The target is an ASC-1-like (ASCH) protein from Actinomycetes.

Target sequence: MNLYRRYFDLVAAGRKSIEVRVQYPKLRRLKAGDHIRFTCGRDSVLTRVKRVSRYSSFEKMFDAEGPSKVDPDSPRDQQLINIRRIYGPEKEALGVLAIEISLVSSADPDL

Starting nanobody, numbered sequentially like the target: EVQLVESGGGVVQPGRSLRLSCAASGFSIKYYRMHWVRQAPGKGLEWIGNINHNGNTNYNPSLKSLVTISRDDSTNTLYLQMNSLRAEDTAIYYCARTIAGVPGPRLNRKDFYWGKGTLVTVSS

This is the structural model for those sequences.
């Protein structure tokens, strides 16, 4: 899965534990125990899915999961504006996935 | 796009100090280990030191008393302070970052993002 640079860096640093997606058909089978490799340019990081939770809206997802787990450096209302700008209302209506992830290995090679 | 641009090189007299800068763009340096490396004319690469994501530094033992690595997260800039410069410090100075997710040990220059380099000439 590709990430915008800001979110990739947060995942790689272990500061972002929730990835948010709309429920495209290809994501319907995503479950705990699956692996996701996030990419940004030439960089990658491997994660393991801990949990997948489904919501009817981004607003309900942020209220249930806590916006700091998605982006600890951005307030809830700004995150809501930004993610609705990315997807739009037609895609939000597909359903919202909160994907809880953990790093399989550190992205920082000095461990 | 990840880019590294070194600056602050030039001609300096022996015994003087010099601070080099590395402007990073396309990523946040606070999350990555950053390196300084130099190459003197006709020689191979010499590792100077690094700064880890937590701010801890490590130095080449032969250079440890002469150099200091720091960074400014707010300007996304890496620094190399060099003191008591000698003619043997004449080199091209590079900053570098490891590419994340490369399998195995990073043994080759291609496993890093590199800057363009900045030339330091120590001469009377």
């Amino acid at each position: 899965m590709n990430l915008y640079r800001r979110y990739f860096d947060l995942v790689a640093a272990g500061r972002k534990s929730i990835e948010v997606r709309v429920q495209y058909p290809k994501l319907r089978r995503l479950k705990a125990g699956d692996h996701i490799r996030f990419t940004c340019g030439r960089d990658s990081v491997l994660t393991r899915v801990k949990r997948v939770s489904r919501y009817s809206s981004f607003e309900k997802m942020f209220d249930a999961e806590g916006p700091s787990k998605v982006d600890p450096d951005s307030p809830r209302d700004q995150q809501l504006i930004n993610i609705r700008r990315i997807y739009g209302p037609e895609k939000e209506a597909l359903g919202v996935l909160a994907i809880e992830i953990s790093l399989v290995s550190s992205a920082d090679p000095d461990l | 796009e990840v880019q590294l641009v070194e600056s602050g090189g030039g001609v300096v007299q022996p015994g003087r100090s010099l601070r080099l800068s590395c402007a990073a763009s396309g990523f946040s340096i606070k999350y990555y280990r950053m390196h300084w490396v130099r190459q003197a004319p006709g020689k191979g690469l010499e590792w100077i030191g690094n700064i880890n994501h937590n701010g801890n530094t490590n130095y080449n033992p032969s250079l440890k008393s002469l150099v200091t690595i720091s960074r400014d997260d707010s300007t996304n800039t890496l620094y190399l302070q060099m003191n008591s410069l000698r003619a043997e410090d004449t080199a091209i100075y590079y900053c570098a970052r490891t590419i994340a997710g490369v399998p195995g040990p990073r043994l080759n220059r291609k496993d890093f993002y590199w800057g363009k380099g900045t030339l330091v000439t120590v001469s009377s």

All structures and binding changes described here are computed predictions, not measurements.

Problem: With the starting nanobody as the reference, is its CDR2 swap H53D predicted to be enhancing, neutral or detrimental for affinity?

Solution: Strongly detrimental. H53 has no lasting contact with the target, yet the mutant cannot be placed reliably. The new carboxylate may be repelled by the target's nearby D108 and D110.

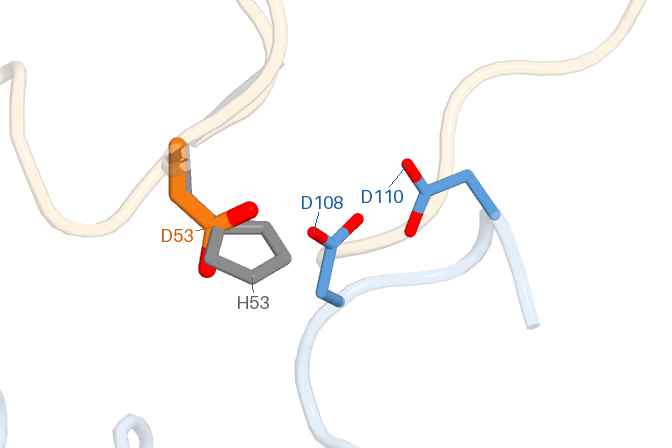
H53D laid onto the reference pose near target D108 and D110, with the old side chain gray, the new one orange and target residues blue. The close-ups each come from a single predicted structure, whose polar contacts are dashed; the description keeps to bonds found in a majority of the models.

Problem: Relative to the reference, is H53R modelled as a tighter or a looser binder?

Solution: Tighter. Where histidine has no regular partner, arginine just reaches target A12 and A13. Its length probably helps, and a positive charge may suit this acidic neighborhood, which would also fit the result with aspartate. The H53R mutant becomes the reference.

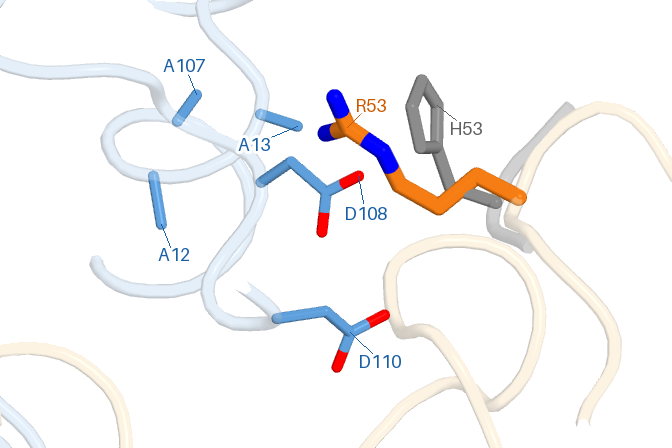
H53R with target A12, A13, A107, D108 and D110.

Problem: Is the CDR3 mutant T98P/A100V expected to hold the target more tightly?

Solution: Seemingly not; its predicted grip stays similar. T98 brushes target D43 and D110, and proline only D43. V100, like alanine, rests against D43 and hydrogen-bonds to target D43 and S44 through its backbone, which may be why the side chain can change. Binder Y113 loses its hydrogen bond and packing with D43. Neither swap is kept.

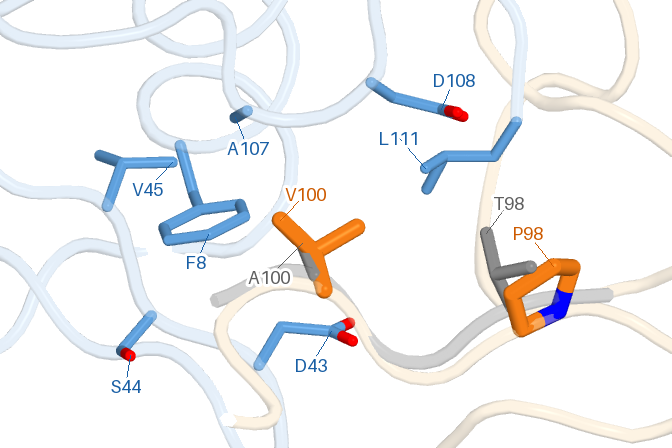
T98P/A100V with target residues including F8, D43, S44 and L111.

Problem: How does N108T affect predicted affinity: is it enhancing, neutral or detrimental?

Solution: Neutral. This CDR3 position does not engage the target as either asparagine or threonine. Binder F27 gains packing against target R5, but with no clear benefit, and the reference stands.

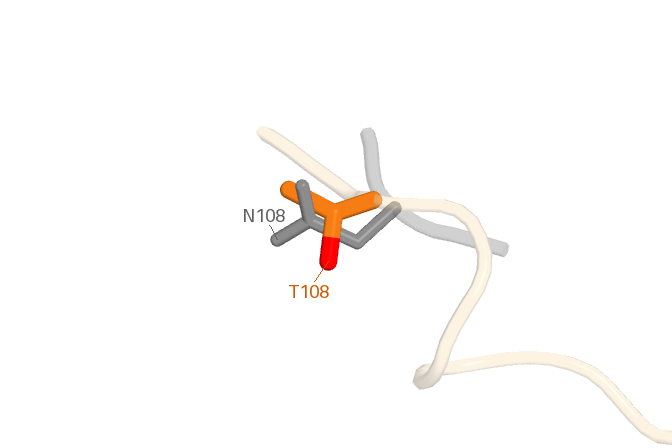
N108T, with no target residue near enough to draw.

Problem: Is Y32I/G101Q predicted to bind more tightly or more loosely than the reference?

Solution: Far more loosely. In the reference, Y32 of CDR1 lies against target D9 and hydrogen-bonds to it, while G101 of CDR3 pairs backbone to backbone with target S44. The mutant has no dependable binding position. Isoleucine lacks tyrosine's ring and hydroxyl, and glutamine may hinder a backbone shape that glycine allows, so either swap could be responsible.

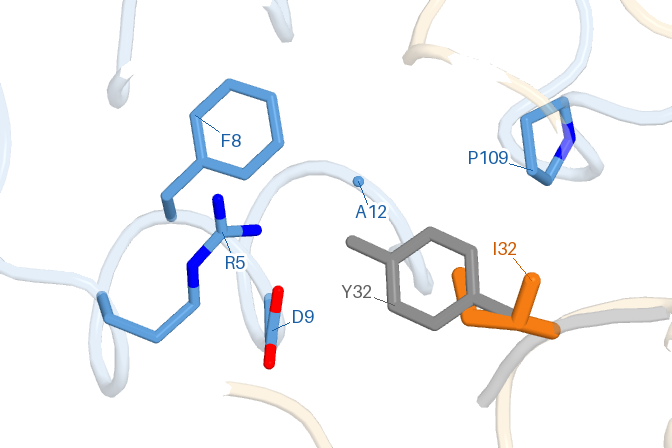
Y32I laid onto the reference pose near target R5, F8, D9, A12 and P109.

Problem: Does the modelled G104L/N108T mutant hold the target more tightly?

Solution: Seemingly yes. Neither CDR3 position contacts the target consistently, before or after, but the pose shifts. Binder Y31 gains packing against target L10, and binder R33 gains hydrogen bonds with target D108. Since N108T alone is neutral, G104L appears to make the difference, by itself or together with T108, perhaps by reshaping the loop. Both swaps enter the reference.

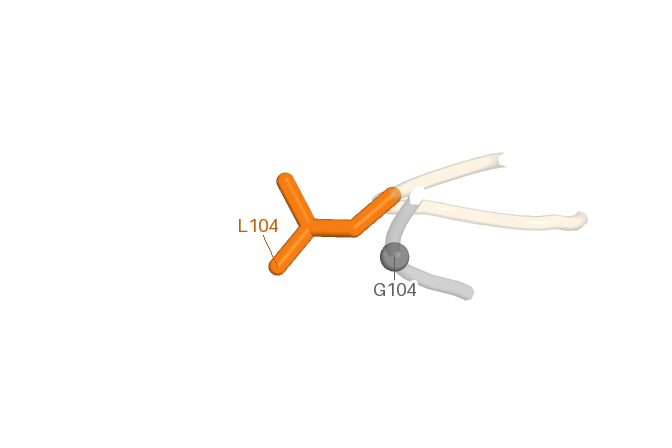
G104L, with no target residue within drawing range.

Problem: Classify the computed effect of I29F, in CDR1, on affinity: enhancing, neutral or detrimental?

Solution: Strongly enhancing. Neither side chain has a stable partner on the target, but the pose moves again. Binder S28 adds a hydrogen bond and packing with target D9, and binder Y32 meets target L111. The hydrogen bonds from binder G26 to target R5 and from binder R33 to target D108 disappear. The larger phenylalanine may act from within the nanobody, changing how CDR1 is presented. I29F joins the reference.

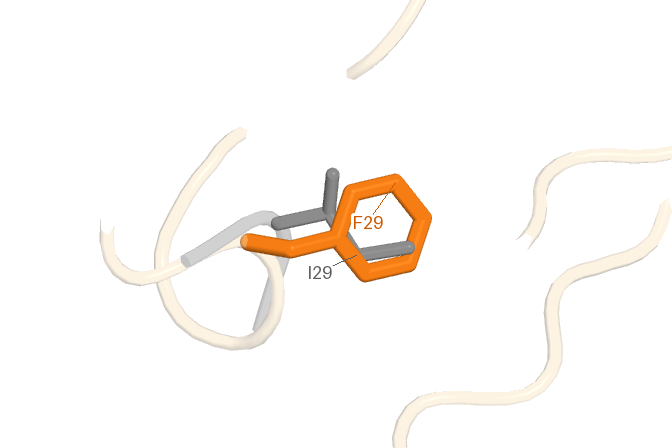
I29F, with no target residue close enough to show.

Problem: Next to this reference, is Y32K a tighter or a looser binder in the prediction?

Solution: Far looser. Tyrosine hydrogen-bonds to target D9 and sits against both D9 and L111, whereas the lysine mutant yields no trustworthy arrangement of the complex. A positive charge might seem to suit an aspartate, but it apparently cannot replace a rigid ring tipped with a hydroxyl.

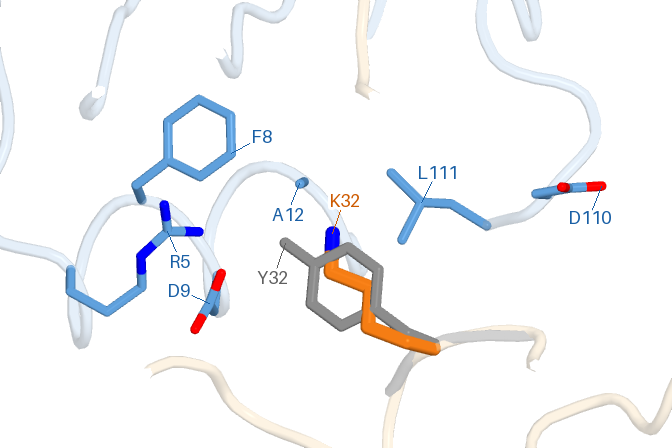
Y32K laid onto the reference pose near target residues including D9, D110 and L111.

Problem: Is Y31W, in CDR1, predicted to strengthen the hold on the target?

Solution: Seemingly not; the modelled grip is much the same. Tyrosine covers target D9, L10, A13 and R15 and hydrogen-bonds to R15. Tryptophan keeps only the packing with A13 and R15, while binder K30 gains a salt bridge to target D73 that may offset the loss. The reference keeps Y31.

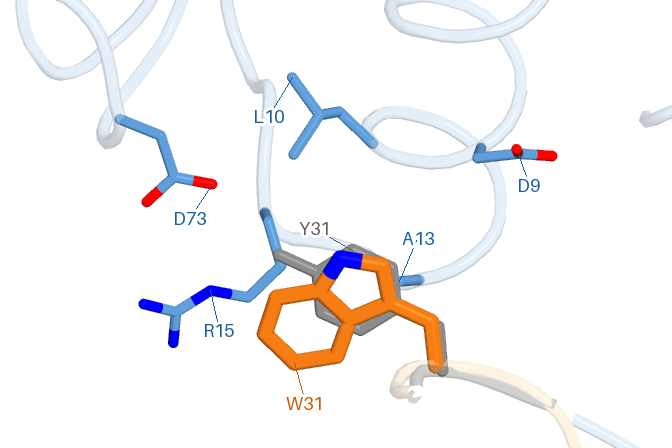
Y31W with target D9, L10, A13, R15 and D73.

Problem: Is the expected effect of F112E on affinity enhancing, neutral or detrimental?

Solution: Detrimental. This CDR3 residue only grazes target R42 in either form, and binder N52 gains packing against target D110. The contacts do not explain the decline, though the phenyl ring may help support the loop.

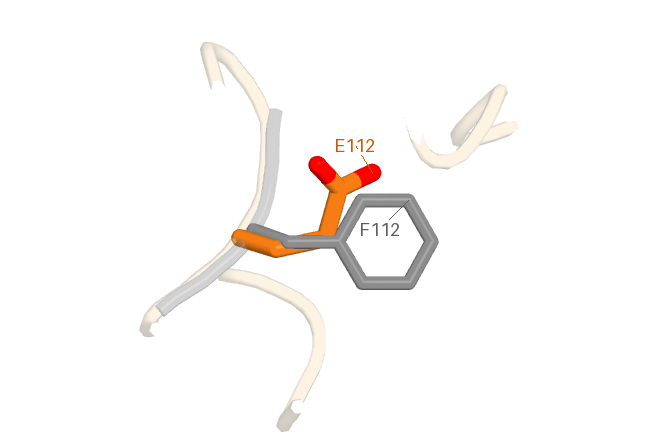
F112E, with no target residue near enough to appear.

Problem: Does Y31I/R33H, in CDR1, come out tighter or looser than the reference in predicted binding?

Solution: Looser. I31 still meets target D9 and A13 but gives up tyrosine's contacts with L10 and R15. H33 lies against target D110 and L111, without the salt bridge and backbone hydrogen bond that arginine makes to D110. Binder R53 also loses a hydrogen bond to target A13, and binder K30 approaches the like-charged target R15, although binder Y113 gains a bond to the backbone of target R42. The lost polar contacts plausibly matter, but neither swap can be singled out.

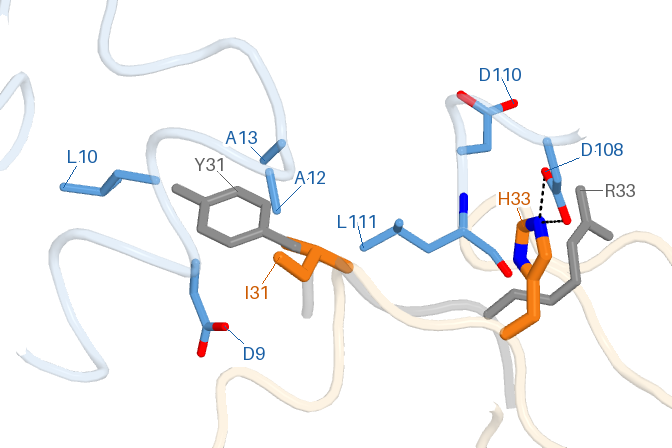
Y31I/R33H with target residues including D9, L10, A13, D110 and L111.

Problem: Does G26Q give a firmer computed hold on the target?

Solution: Seemingly not; the predicted grip is about equal. Glycine and glutamine both merely skim target R5 from the start of CDR1, so the added side chain appears to find nothing useful to do. The swap is not kept.

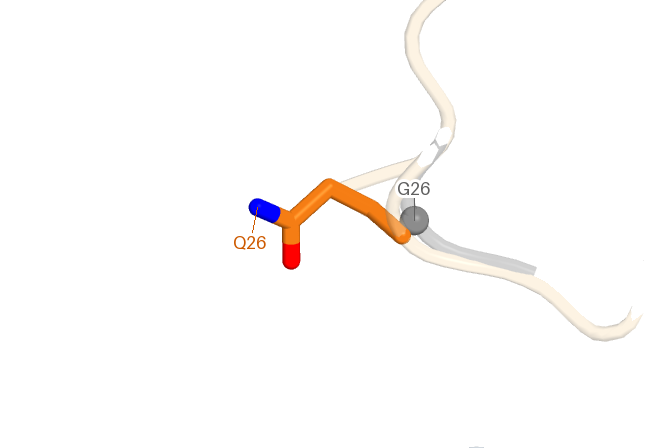
G26Q, with no target residue close enough to draw.

Problem: Would T98R count as enhancing, neutral or detrimental for modelled affinity?

Solution: Neutral. In the current reference, T98 nestles against target D110 and hydrogen-bonds to it. Arginine trades this for a glancing contact with target D108. General attraction to this acidic stretch may compensate, or the threonine bond may contribute little. T98 stays.

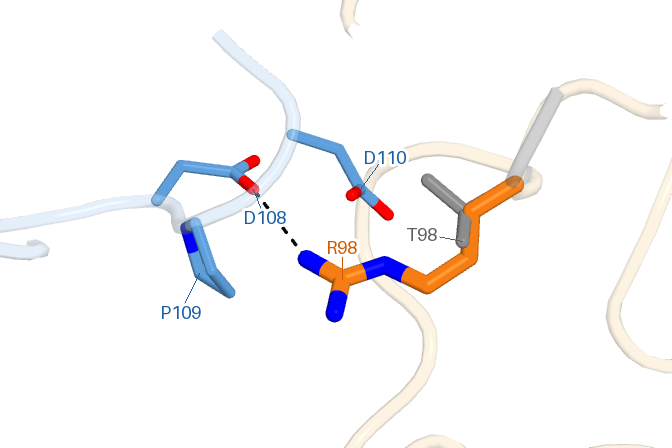
T98R with target D108, P109 and D110.

Problem: Relative to the reference, is Y32R expected to be a tighter or a looser binder?

Solution: Looser. Arginine loses tyrosine's hydrogen bond and packing with target D9 and makes only faint contact with target D110 and L111. Binder F27 and Y31 also lose their packing against target R5 and D9, respectively, while binder K30 gains a salt bridge to target D73. As with lysine, charge seems a poor substitute for tyrosine's fit against this helix.

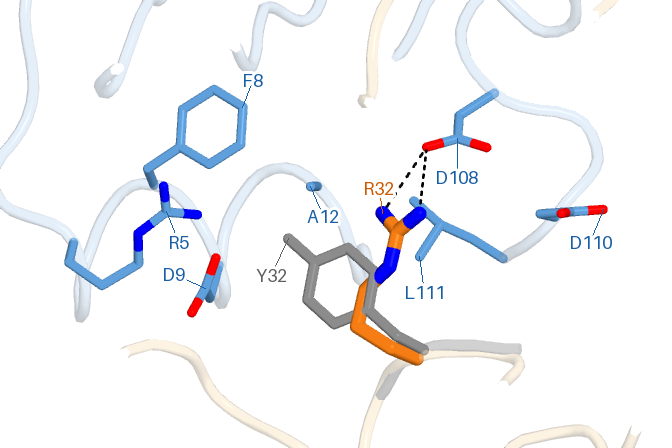
Y32R with target residues including R5, D9, D110 and L111.

Problem: Is the R53N/A100V mutant predicted to hold on more tightly?

Solution: Seemingly not; its modelled grip loosens. R53 leans on target A13 and hydrogen-bonds to its backbone, contacts that the shorter asparagine lacks. V100 retains alanine's contacts with target F8, D43 and S44 and adds L111. Binder Y31 loses its packing with target D9 and its bond to R15, while binder Y113 gains a bond to the backbone of target R42. R53N is the likelier cause, but neither swap is tested alone.

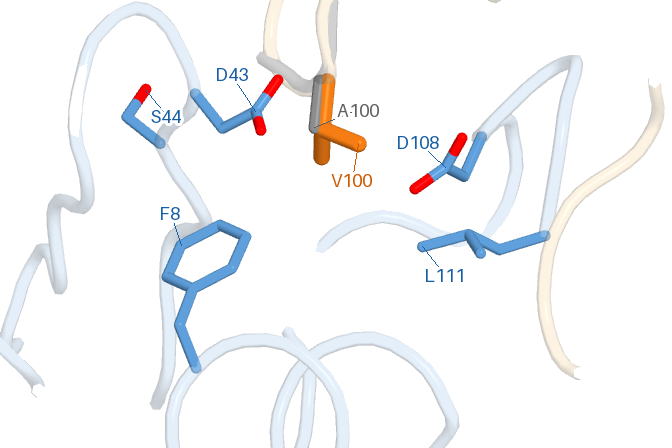
A100V with target F8, D43, S44, D108 and L111.

Problem: Classify the predicted effect of R53Y/P103I on affinity: enhancing, neutral or detrimental?

Solution: Detrimental. Tyrosine does not take over arginine's contacts with target A13, and position 103, in CDR3, has no consistent target partner either way. Binder Y31 again loses its hydrogen bond to target R15, while binder R33 gains one to the backbone of target P109. Losing R53 could account for the result, though removing a proline may also unsettle CDR3. The reference is unchanged.

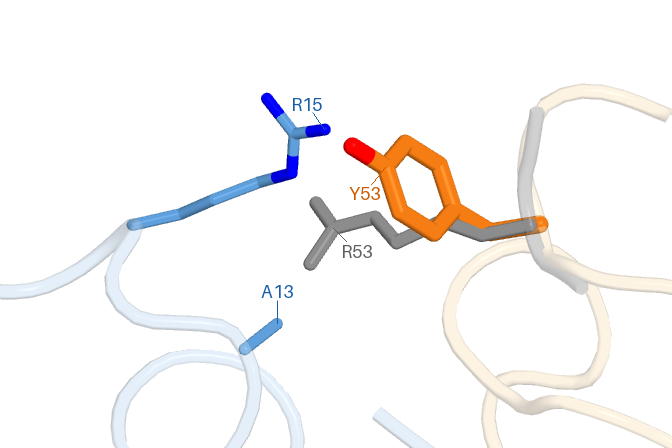
R53Y with target A13 and R15.

The best design overall carries I29F/H53R/G104L/N108T. It has a confidently modelled interface and is predicted to bind far better than the starting nanobody.

Final sequence: EVQLVESGGGVVQPGRSLRLSCAASGFSFKYYRMHWVRQAPGKGLEWIGNINRNGNTNYNPSLKSLVTISRDDSTNTLYLQMNSLRAEDTAIYYCARTIAGVPLPRLTRKDFYWGKGTLVTVSS

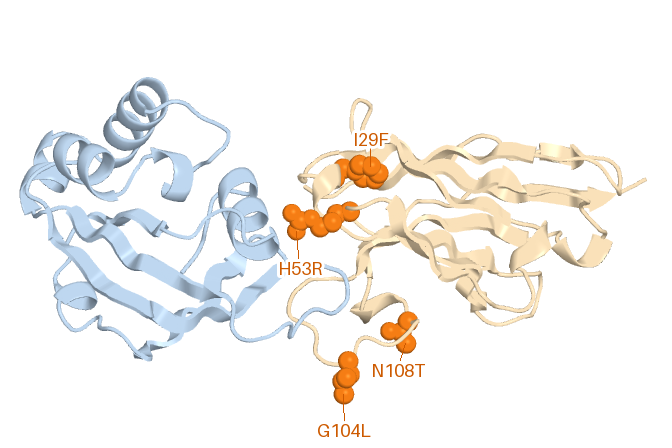
The whole final complex, with the target pale blue, the binder pale orange and the side chains that differ from the start as orange spheres.

The predictions favor a binder that engages three parts of this target. Along the target's helix from R5 to A13 and the adjoining R15, they favor aromatic residues in CDR1. Binder F27 meets target R5, binder S28 and Y32 hydrogen-bond to target D9, and binder position 31 accepts tyrosine or tryptophan. A long, positive arginine at binder position 53 reaches the backbone of target A13.

At the target's acidic tail, they favor positive charge and hydrogen bonding: target D110 takes a salt bridge from binder R33 and hydrogen bonds from binder H35 and T98, though T98 is replaceable. At target R42 to S44, binder A100 and G101 supply backbone hydrogen bonds, binder R97 and Y113 engage D43, and binder I99 rests against R42. Away from direct contact, phenylalanine at binder position 29 and leucine at 104, alongside T108, are favored, probably for how they set the loops.

In the binder, the predictions argue against an acidic residue at 53 or 112 and against replacing Y32, even with a positive charge. Mutants that remove R33 or R53 also fare worse, although that evidence comes from paired swaps.